Engineer: The target is a redoxin family protein from Pseudomonadota, with this sequence: ATVPQALFSLKTPDNRPASVFLKKDKPTLIKFWASWCPLCLSELGQTEKWAQDAKFSSANLITVASPGFLHEKKDGDFQKWYAGLNYPKLPVVTDNGGTIAQSLNISVYPSWALI

The starting nanobody, numbered sequentially along its chain, is: EVKLVESGGGLVQPGGSLRLSCAASGSLDGLLILGWYRQTPGKQRDLVADIIMGIRKNYGDSVKGRFTISRDNTKNTVYLQMNSLKPEDTAVYYCYGLNFGDNEYWGQGTQVTVSS

Computed backbone of the complex, before any changes:
């Protein structure tokens, strides 16, 4: 499967399909982040604002967390931890095992990719 | 800090062409979004064209097929080629940049006037 196909198969932390954030005719701008990354956490609010901002309307702007990859919490623990945050409009999908991050050679957080 | 300086604006007849240039004081590789907006008096700045992460080009609906955005990384310059100009393209055109840290950069603007 291509990286775009794999992305569409992912789900949000509350189990909605990633397609709620993705239109097929737009490129997808991805921010990779982790719960243990202080800079990432400090930027979540900015990213939430960007996701609602018209300057990004030409792309799907989403973030990807990768449970079980690079020391991230396992899926169930990540979901519980994320449920305690207050970013209701932040587009987050989870990629258990970091398959997409590995495909794109993501080794540091935060990192951006465009597909 | 990145400074953006536009040039190439002017008066042109309908159907004519202009090429706008935007010289950046630093590398374009640090910019998440780089592009062009335009503004008529009393209205918000509207997207004309942009490049996301130096790869994906996007255009406003009213300029698709007539305008082309491009960049030259060796000159740290972004261009807007404007063909088949119409009176409704009359506006101040601004170069715009956004880095990954949410710092926005705007040029001073260059006037484009399309009139007989």
């Amino acid at each position: 499967a291509t990286v775009p196909q794999a992305l569409f198969s992912l789900k949000t932390p509350d189990n909605r399909p990633a397609s709620v954030f993705l239109k097929k005719d737009k490129p997808t701008l991805i921010k990779f982040w982790a719960s243990w990354c202080p800079l990432c956490l400090s930027e979540l609010g900015q990213t939430e604002k960007w996701a609602q901002d018209a300057k990004f309307s030409s792309a799907n702007l989403i973030t990807v967390a990768s449970p079980g990859f690079l020391h991230e919490k396992k899926d169930g623990d990540f979901q519980k931890w994320y449920a305690g945050l207050n970013y209701p409009k932040l587009p987050v999908v989870t990629d258990n095992g970091g398959t997409i991050a590995q495909s794109l050679n993501i080794s540091v957080y935060p990192s951006w990719a465009l597909i | 800090e990145v400074k953006l300086v536009e040039s190439g604006g002017g008066l042109v007849q309908p159907g004519g062409s202009l090429r706008l240039s935007c010289a950046a004081s630093g590398s374009l590789d640090g910019l998440l979004i780089l592009g062009w907006y335009r503004q008529t008096p009393g209205k918000q700045r509207d997207l004309v064209a942009d490049i996301i992460m130096g790869i994906r080009k996007n255009y406003g609906d009213s300029v698709k097929g007539r305008f082309t955005i491009s960049r030259d990384n060796t000159k740290n310059t972004v261009y807007l080629q404007m063909n088949s100009l119409k009176p409704e393209d009359t506006a101040v055109y601004y170069c715009y940049g956004l880095n990954f840290g949410d710092n926005e950069y705007w040029g001073q603007g260059t006037q484009v006037t399309v009139s007989s």

Analyst: Every structure here is modeled, and every effect on binding is predicted rather than measured.

Engineer: The binder's Phe100, in CDR3, rests against the target's Trp112. What does Phe100→His do?

Analyst: The mutant is predicted to bind more weakly, so the starting design remains the baseline. No reliable pose emerges, but a smaller, more polar ring may be a poorer partner for tryptophan.

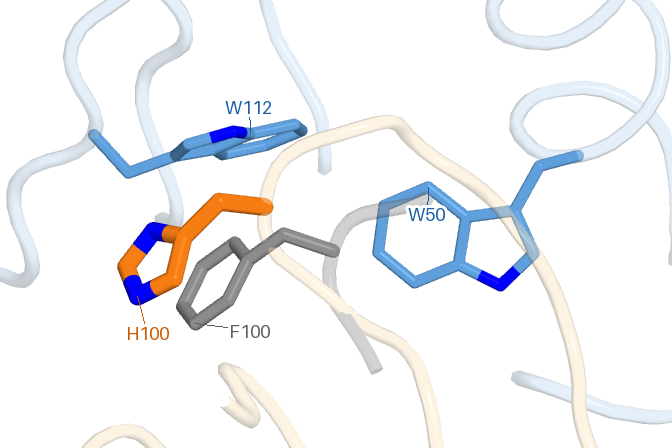
Phe100→His beside the target's Trp50 and Trp112, with the old side chain gray, the new one orange and target residues blue. Dashes in these pictures mark polar contacts in a single prediction; only those that persist from model to model count as bonds in the text.

Engineer: Glu104 in CDR3 forms a salt bridge with the target's Lys55. How about Glu104→His?

Analyst: Predicted affinity falls sharply, and the binder's placement becomes uncertain. Histidine lacks the negative charge, so losing that pairing is the likely cause.

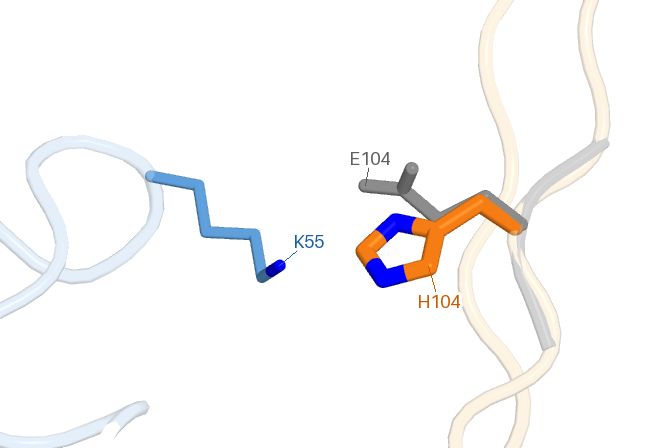
Glu104→His laid onto the baseline pose, with the target's Lys55.

Engineer: Ile55 in CDR2 only grazes the target's Leu114. What happens with Ile55→Arg?

Analyst: Predicted binding is about the same, and the baseline keeps isoleucine. Arginine lies against Leu114 and hydrogen-bonds to its backbone, with no evident net benefit.

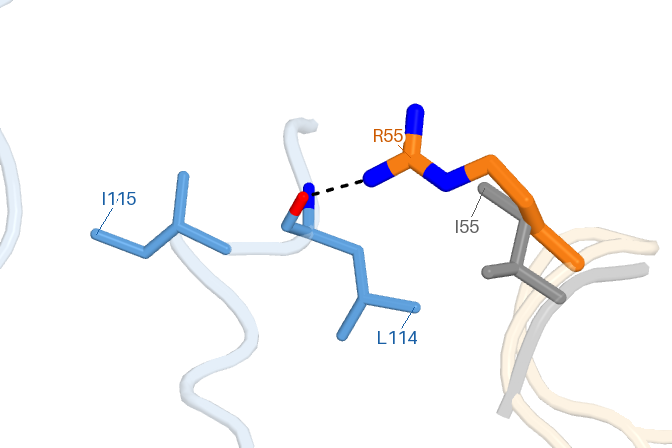
Ile55→Arg near the target's Leu114 and Ile115.

Engineer: And Ile55→Phe, at that same light contact?

Analyst: This one comes out behind in the prediction. There is no dependable pose to inspect, though a rigid aromatic ring may be hard to accommodate there.

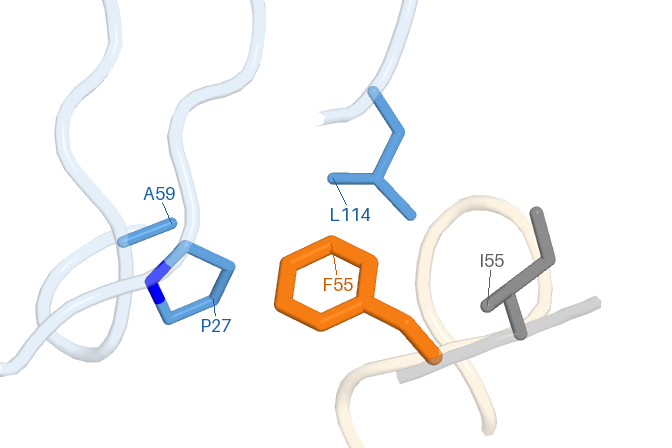
Ile55→Phe with the target's Pro27, Ala59 and Leu114.

Engineer: The binder's Asp50, in CDR2, just brushes the target's Ser58. What about Asp50→Met?

Analyst: Predicted binding is much weaker, and the complex has no well-defined arrangement. Aspartate's faint contact doesn't explain so large a loss.

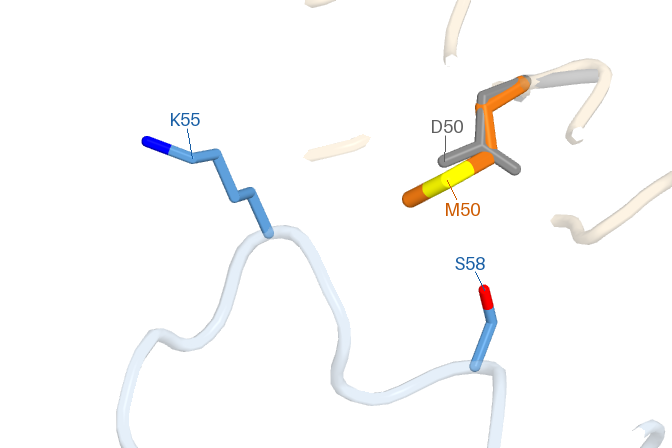
Asp50→Met laid onto the baseline pose, with the target's Lys55 and Ser58.

Engineer: Leu32 in CDR1 sits against the target's Leu29, Trp50 and Phe56. How does Leu32→Ile fare?

Analyst: It is predicted to bind far more tightly and becomes the baseline. Ile32 keeps Trp50 and Phe56 and trades Leu29 for the target's Trp112. Elsewhere, the binder's Ile33 takes over from Leu98 in touching the target's Lys55. The binder's Phe100 gains a backbone hydrogen bond to the target's Gln46, and its Asp102 gains a salt bridge to the target's Lys49. Branching closer to the backbone may seat the whole binder better on this hydrophobic patch.

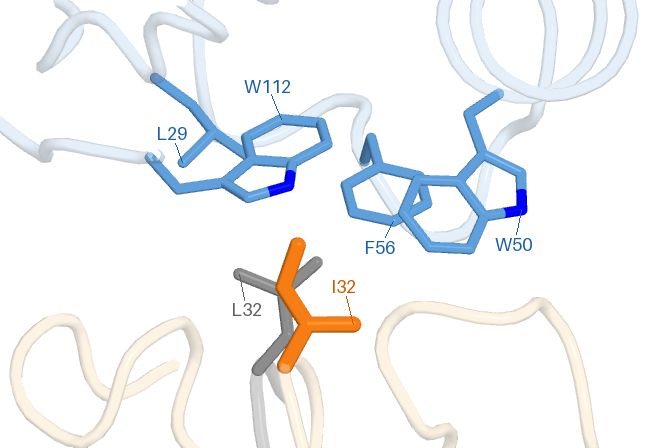
Leu32→Ile among the target's Leu29, Trp50, Phe56 and Trp112.

Engineer: Besides that salt bridge, Asp102 in CDR3 contacts the target's Gln46 and Trp50, hydrogen-bonding to the latter. What follows from Asp102→Tyr?

Analyst: The swap is expected to reduce affinity greatly. No trustworthy pose results, but a bulky, neutral ring probably cannot replace a compact carboxylate that serves both lysine and tryptophan on this target helix.

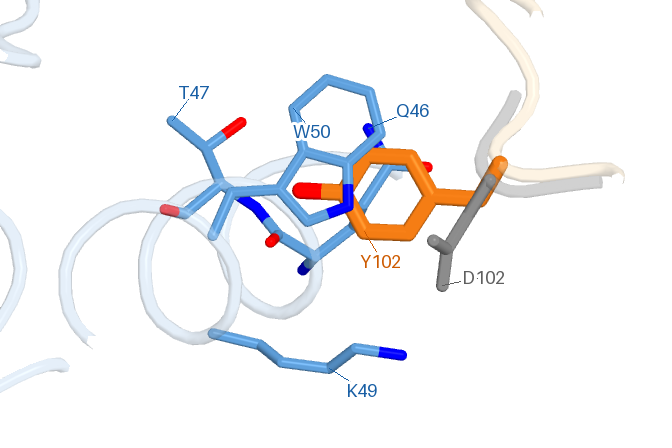
Asp102→Tyr laid onto the baseline pose, with the target's Gln46, Lys49 and Trp50.

Engineer: The binder's Ile55 now rests on the target's Leu114. What does Ile55→Arg do on this baseline?

Analyst: Predicted affinity rises, and Arg55 is carried forward. It again touches Leu114 and hydrogen-bonds to its backbone, so those contacts alone don't explain why it helps now. Its value seems to depend on Ile32 being present.

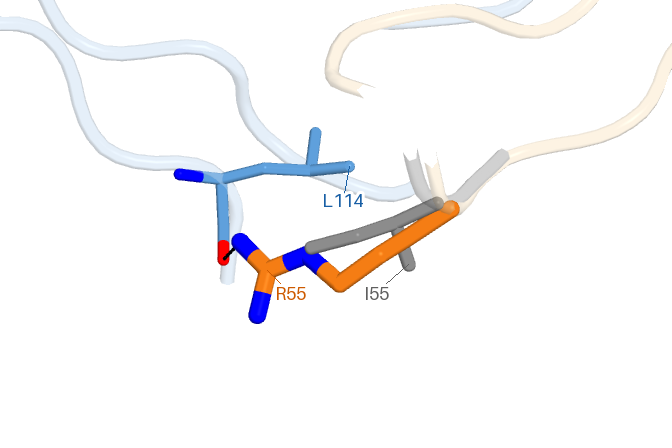
Ile55→Arg beside the target's Leu114.

Engineer: Gly101 in CDR3 scarcely reaches the target's Gln46. And Gly101→Ser?

Analyst: Predicted affinity is essentially unchanged, so glycine stays. Serine also only skims Gln46, apparently adding little to the interface.

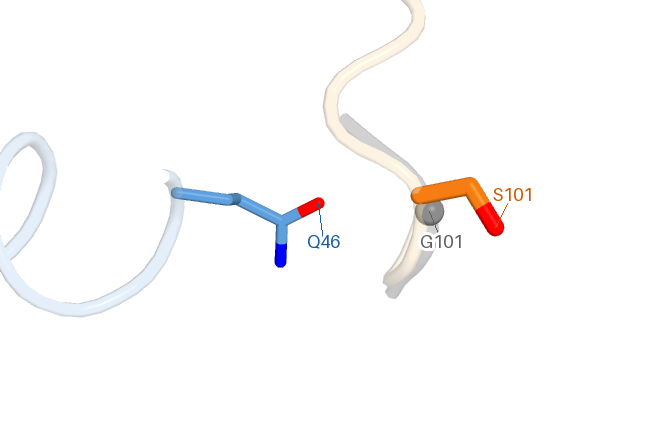
Gly101→Ser near the target's Gln46.

Engineer: Met53 in CDR2 lies across the target's strand residues Leu29, Trp112, Ala113 and Leu114. What about Met53→Val?

Analyst: The mutant comes out far behind in the prediction, with no reliable placement. Short, branched valine probably cannot span the surface that long, flexible methionine covers.

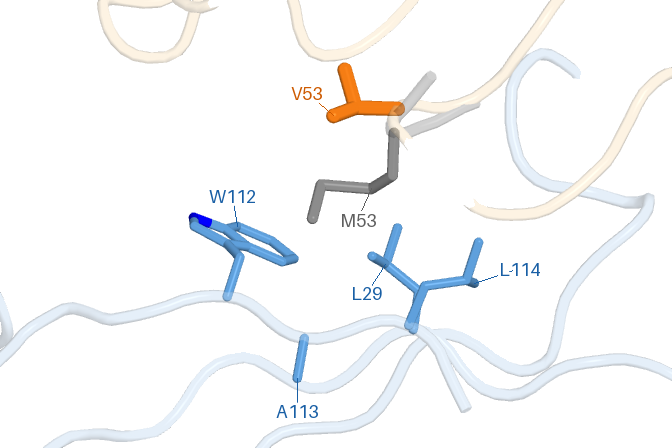
Met53→Val laid onto the baseline pose, with the target's Leu29, Trp112, Ala113 and Leu114.

Engineer: The binder's Arg55 touches the target's Leu114 and bonds to its backbone. How does Arg55→Ser compare?

Analyst: The two come out about level in the prediction, and arginine stays. Serine loses the hydrogen bond and hardly meets Leu114, which suggests the bond is dispensable. A polar side chain may be enough here.

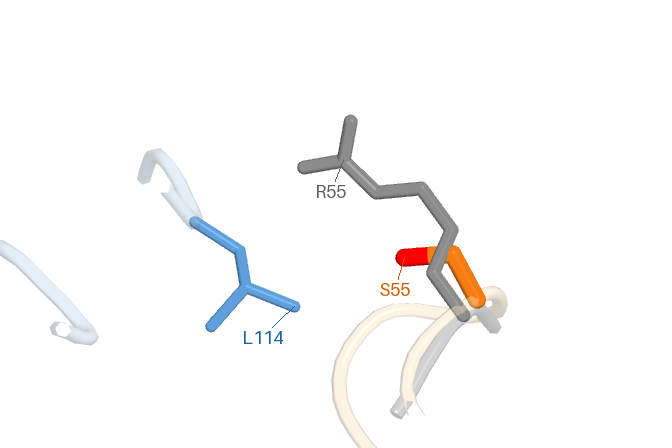
Arg55→Ser beside the target's Leu114.

Engineer: Leu98 in CDR3 leans on the target's Trp50 and Phe56. What is the effect of Leu98→Phe?

Analyst: It is predicted to bind much more weakly. Phenylalanine keeps both partners and adds the target's Lys55, and some contacts appear elsewhere. However, the binder's Ile32 loses the target's Trp112, its Met53 loses the target's Ala113, and its Phe100 loses the hydrogen bond to the target's Gln46. The larger ring may pry these neighbors out of place.

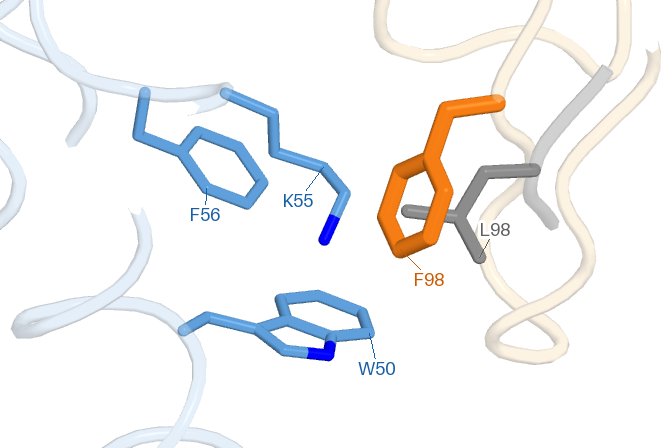
Leu98→Phe with the target's Trp50, Lys55 and Phe56.

Engineer: The binder's Arg56, in CDR2, touches Pro27 in a target loop. What does Arg56→Ile give?

Analyst: Predicted binding is stronger, and this mutant becomes the baseline. Ile56 keeps Pro27 and also reaches the target's Leu114. The binder's Ile52 picks up the target's Phe56, while its Asn58 loses packing against the target's Ser58. A compact nonpolar side chain plausibly suits proline and leucine better than a charged one.

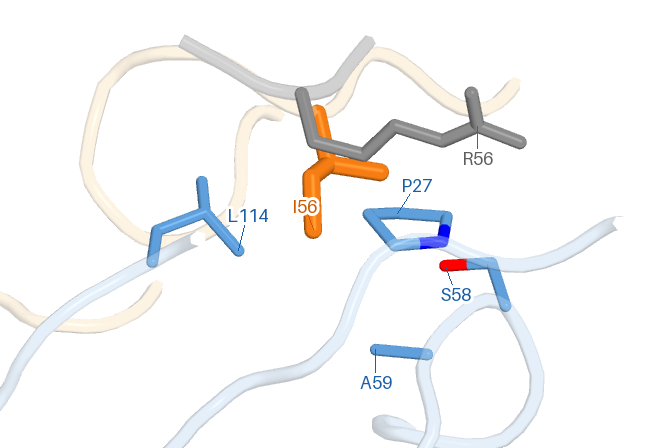
Arg56→Ile among the target's Pro27, Ser58, Ala59 and Leu114.

Engineer: With Ile52 in CDR2 now against the target's Phe56, what about Ile52→Trp?

Analyst: Predicted affinity falls steeply. Tryptophan keeps Phe56 and adds the target's Ser58 and Ala59, but surrounding contacts rearrange: the binder's Ile32 exchanges the target's Phe56 for Leu29, which the binder's Met53 loses. The added bulk probably disturbs the central packing.

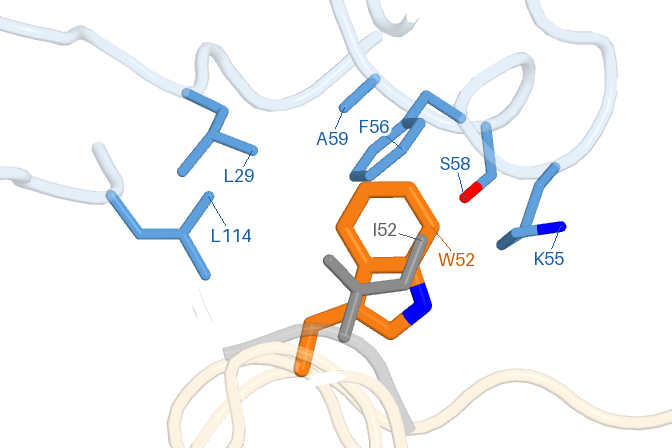
Ile52→Trp with the target's Leu29, Phe56, Ser58 and Ala59.

Engineer: Back at the binder's Arg55, still bonded to the target's Leu114 backbone, how does Arg55→Trp do?

Analyst: That swap is expected to reduce affinity. Tryptophan touches Leu114 without the hydrogen bond. Since serine gave up that bond at no clear cost and phenylalanine also fell behind, aromatic bulk is the likelier problem.

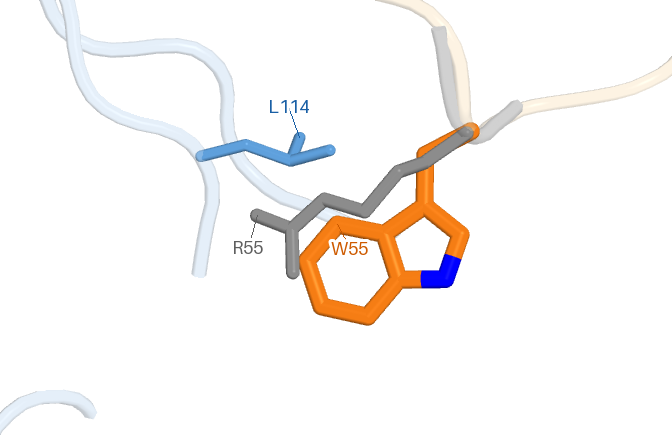
Arg55→Trp beside the target's Leu114.

Engineer: The binder's Asp102 still engages the target's Gln46, Lys49 and Trp50. What happens with Asp102→Ile?

Analyst: Predicted binding is far weaker. Isoleucine touches the target's Gln46 and Trp112, with neither the salt bridge nor the hydrogen bond. The pose shifts, and although some new contacts form, the binder's Ile32 leaves the target's Trp50 and Phe56. Together with the tyrosine mutant, this suggests the carboxylate helps hold the binder in position.

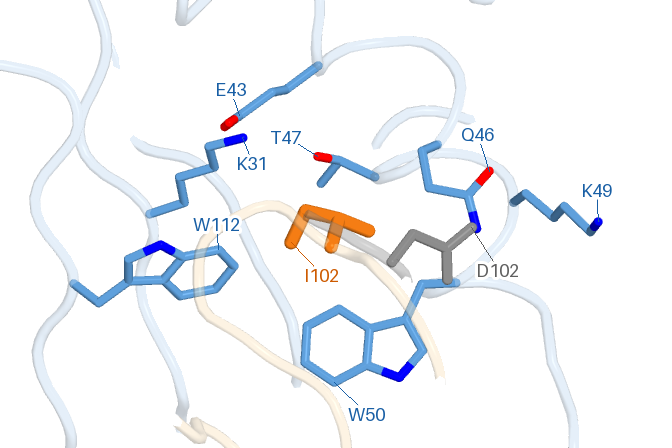
Asp102→Ile with the target's Gln46, Lys49, Trp50 and Trp112.

Engineer: Asn99 in CDR3 makes only glancing contact with the target's Trp50. And Asn99→Tyr?

Analyst: It comes out far behind in the prediction, without a dependable pose. The contacts don't account for this, though asparagine might support the loop's shape.

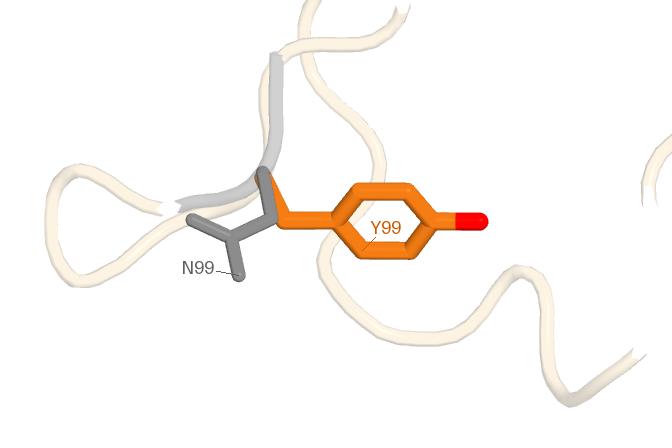
Asn99→Tyr, with no target residue close enough to be drawn.

Engineer: Which design is best overall?

Analyst: The one carrying Leu32→Ile + Ile55→Arg + Arg56→Ile. It is predicted to bind far more tightly than the starting design, and its interface is modeled with confidence. Its sequence is: EVKLVESGGGLVQPGGSLRLSCAASGSLDGLIILGWYRQTPGKQRDLVADIIMGRIKNYGDSVKGRFTISRDNTKNTVYLQMNSLKPEDTAVYYCYGLNFGDNEYWGQGTQVTVSS

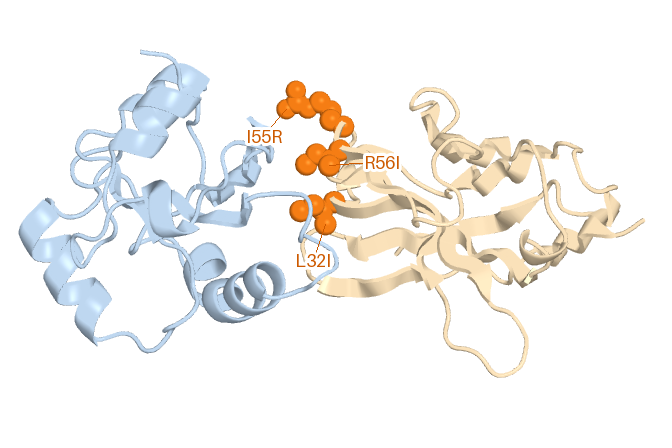
The whole final complex, with the target pale blue, the binder pale orange and the side chains that differ from the start as orange spheres.

Engineer: What does this target want from a binder?

Analyst: The predictions favor closely fitted nonpolar side chains over the target's Trp50, Phe56, Trp112 and Leu114. On the binder, that means isoleucine at 32 and 56, methionine's reach at 53, moderate aliphatic size at 52 and 98, and phenylalanine over histidine at 100. The binder's Ile33 adds packing and its Asn58 hydrogen-bonds to the target's Ser58, though no swap tests either.

Beside that patch, they favor the binder's Asp102, paired with the target's Lys49 and Trp50. Binder position 55 accepts arginine or serine, while aromatics there lower predicted affinity.

They argue against removing the charge at binder position 102, shortening Met53 to valine, or enlarging 52 or 98 into aromatics, whose new contacts come at their neighbors' expense. They also favor keeping the binder's Asp50, Asn99 and Glu104: none is a main contact in the final model, yet the one swap at each sharply weakens predicted binding.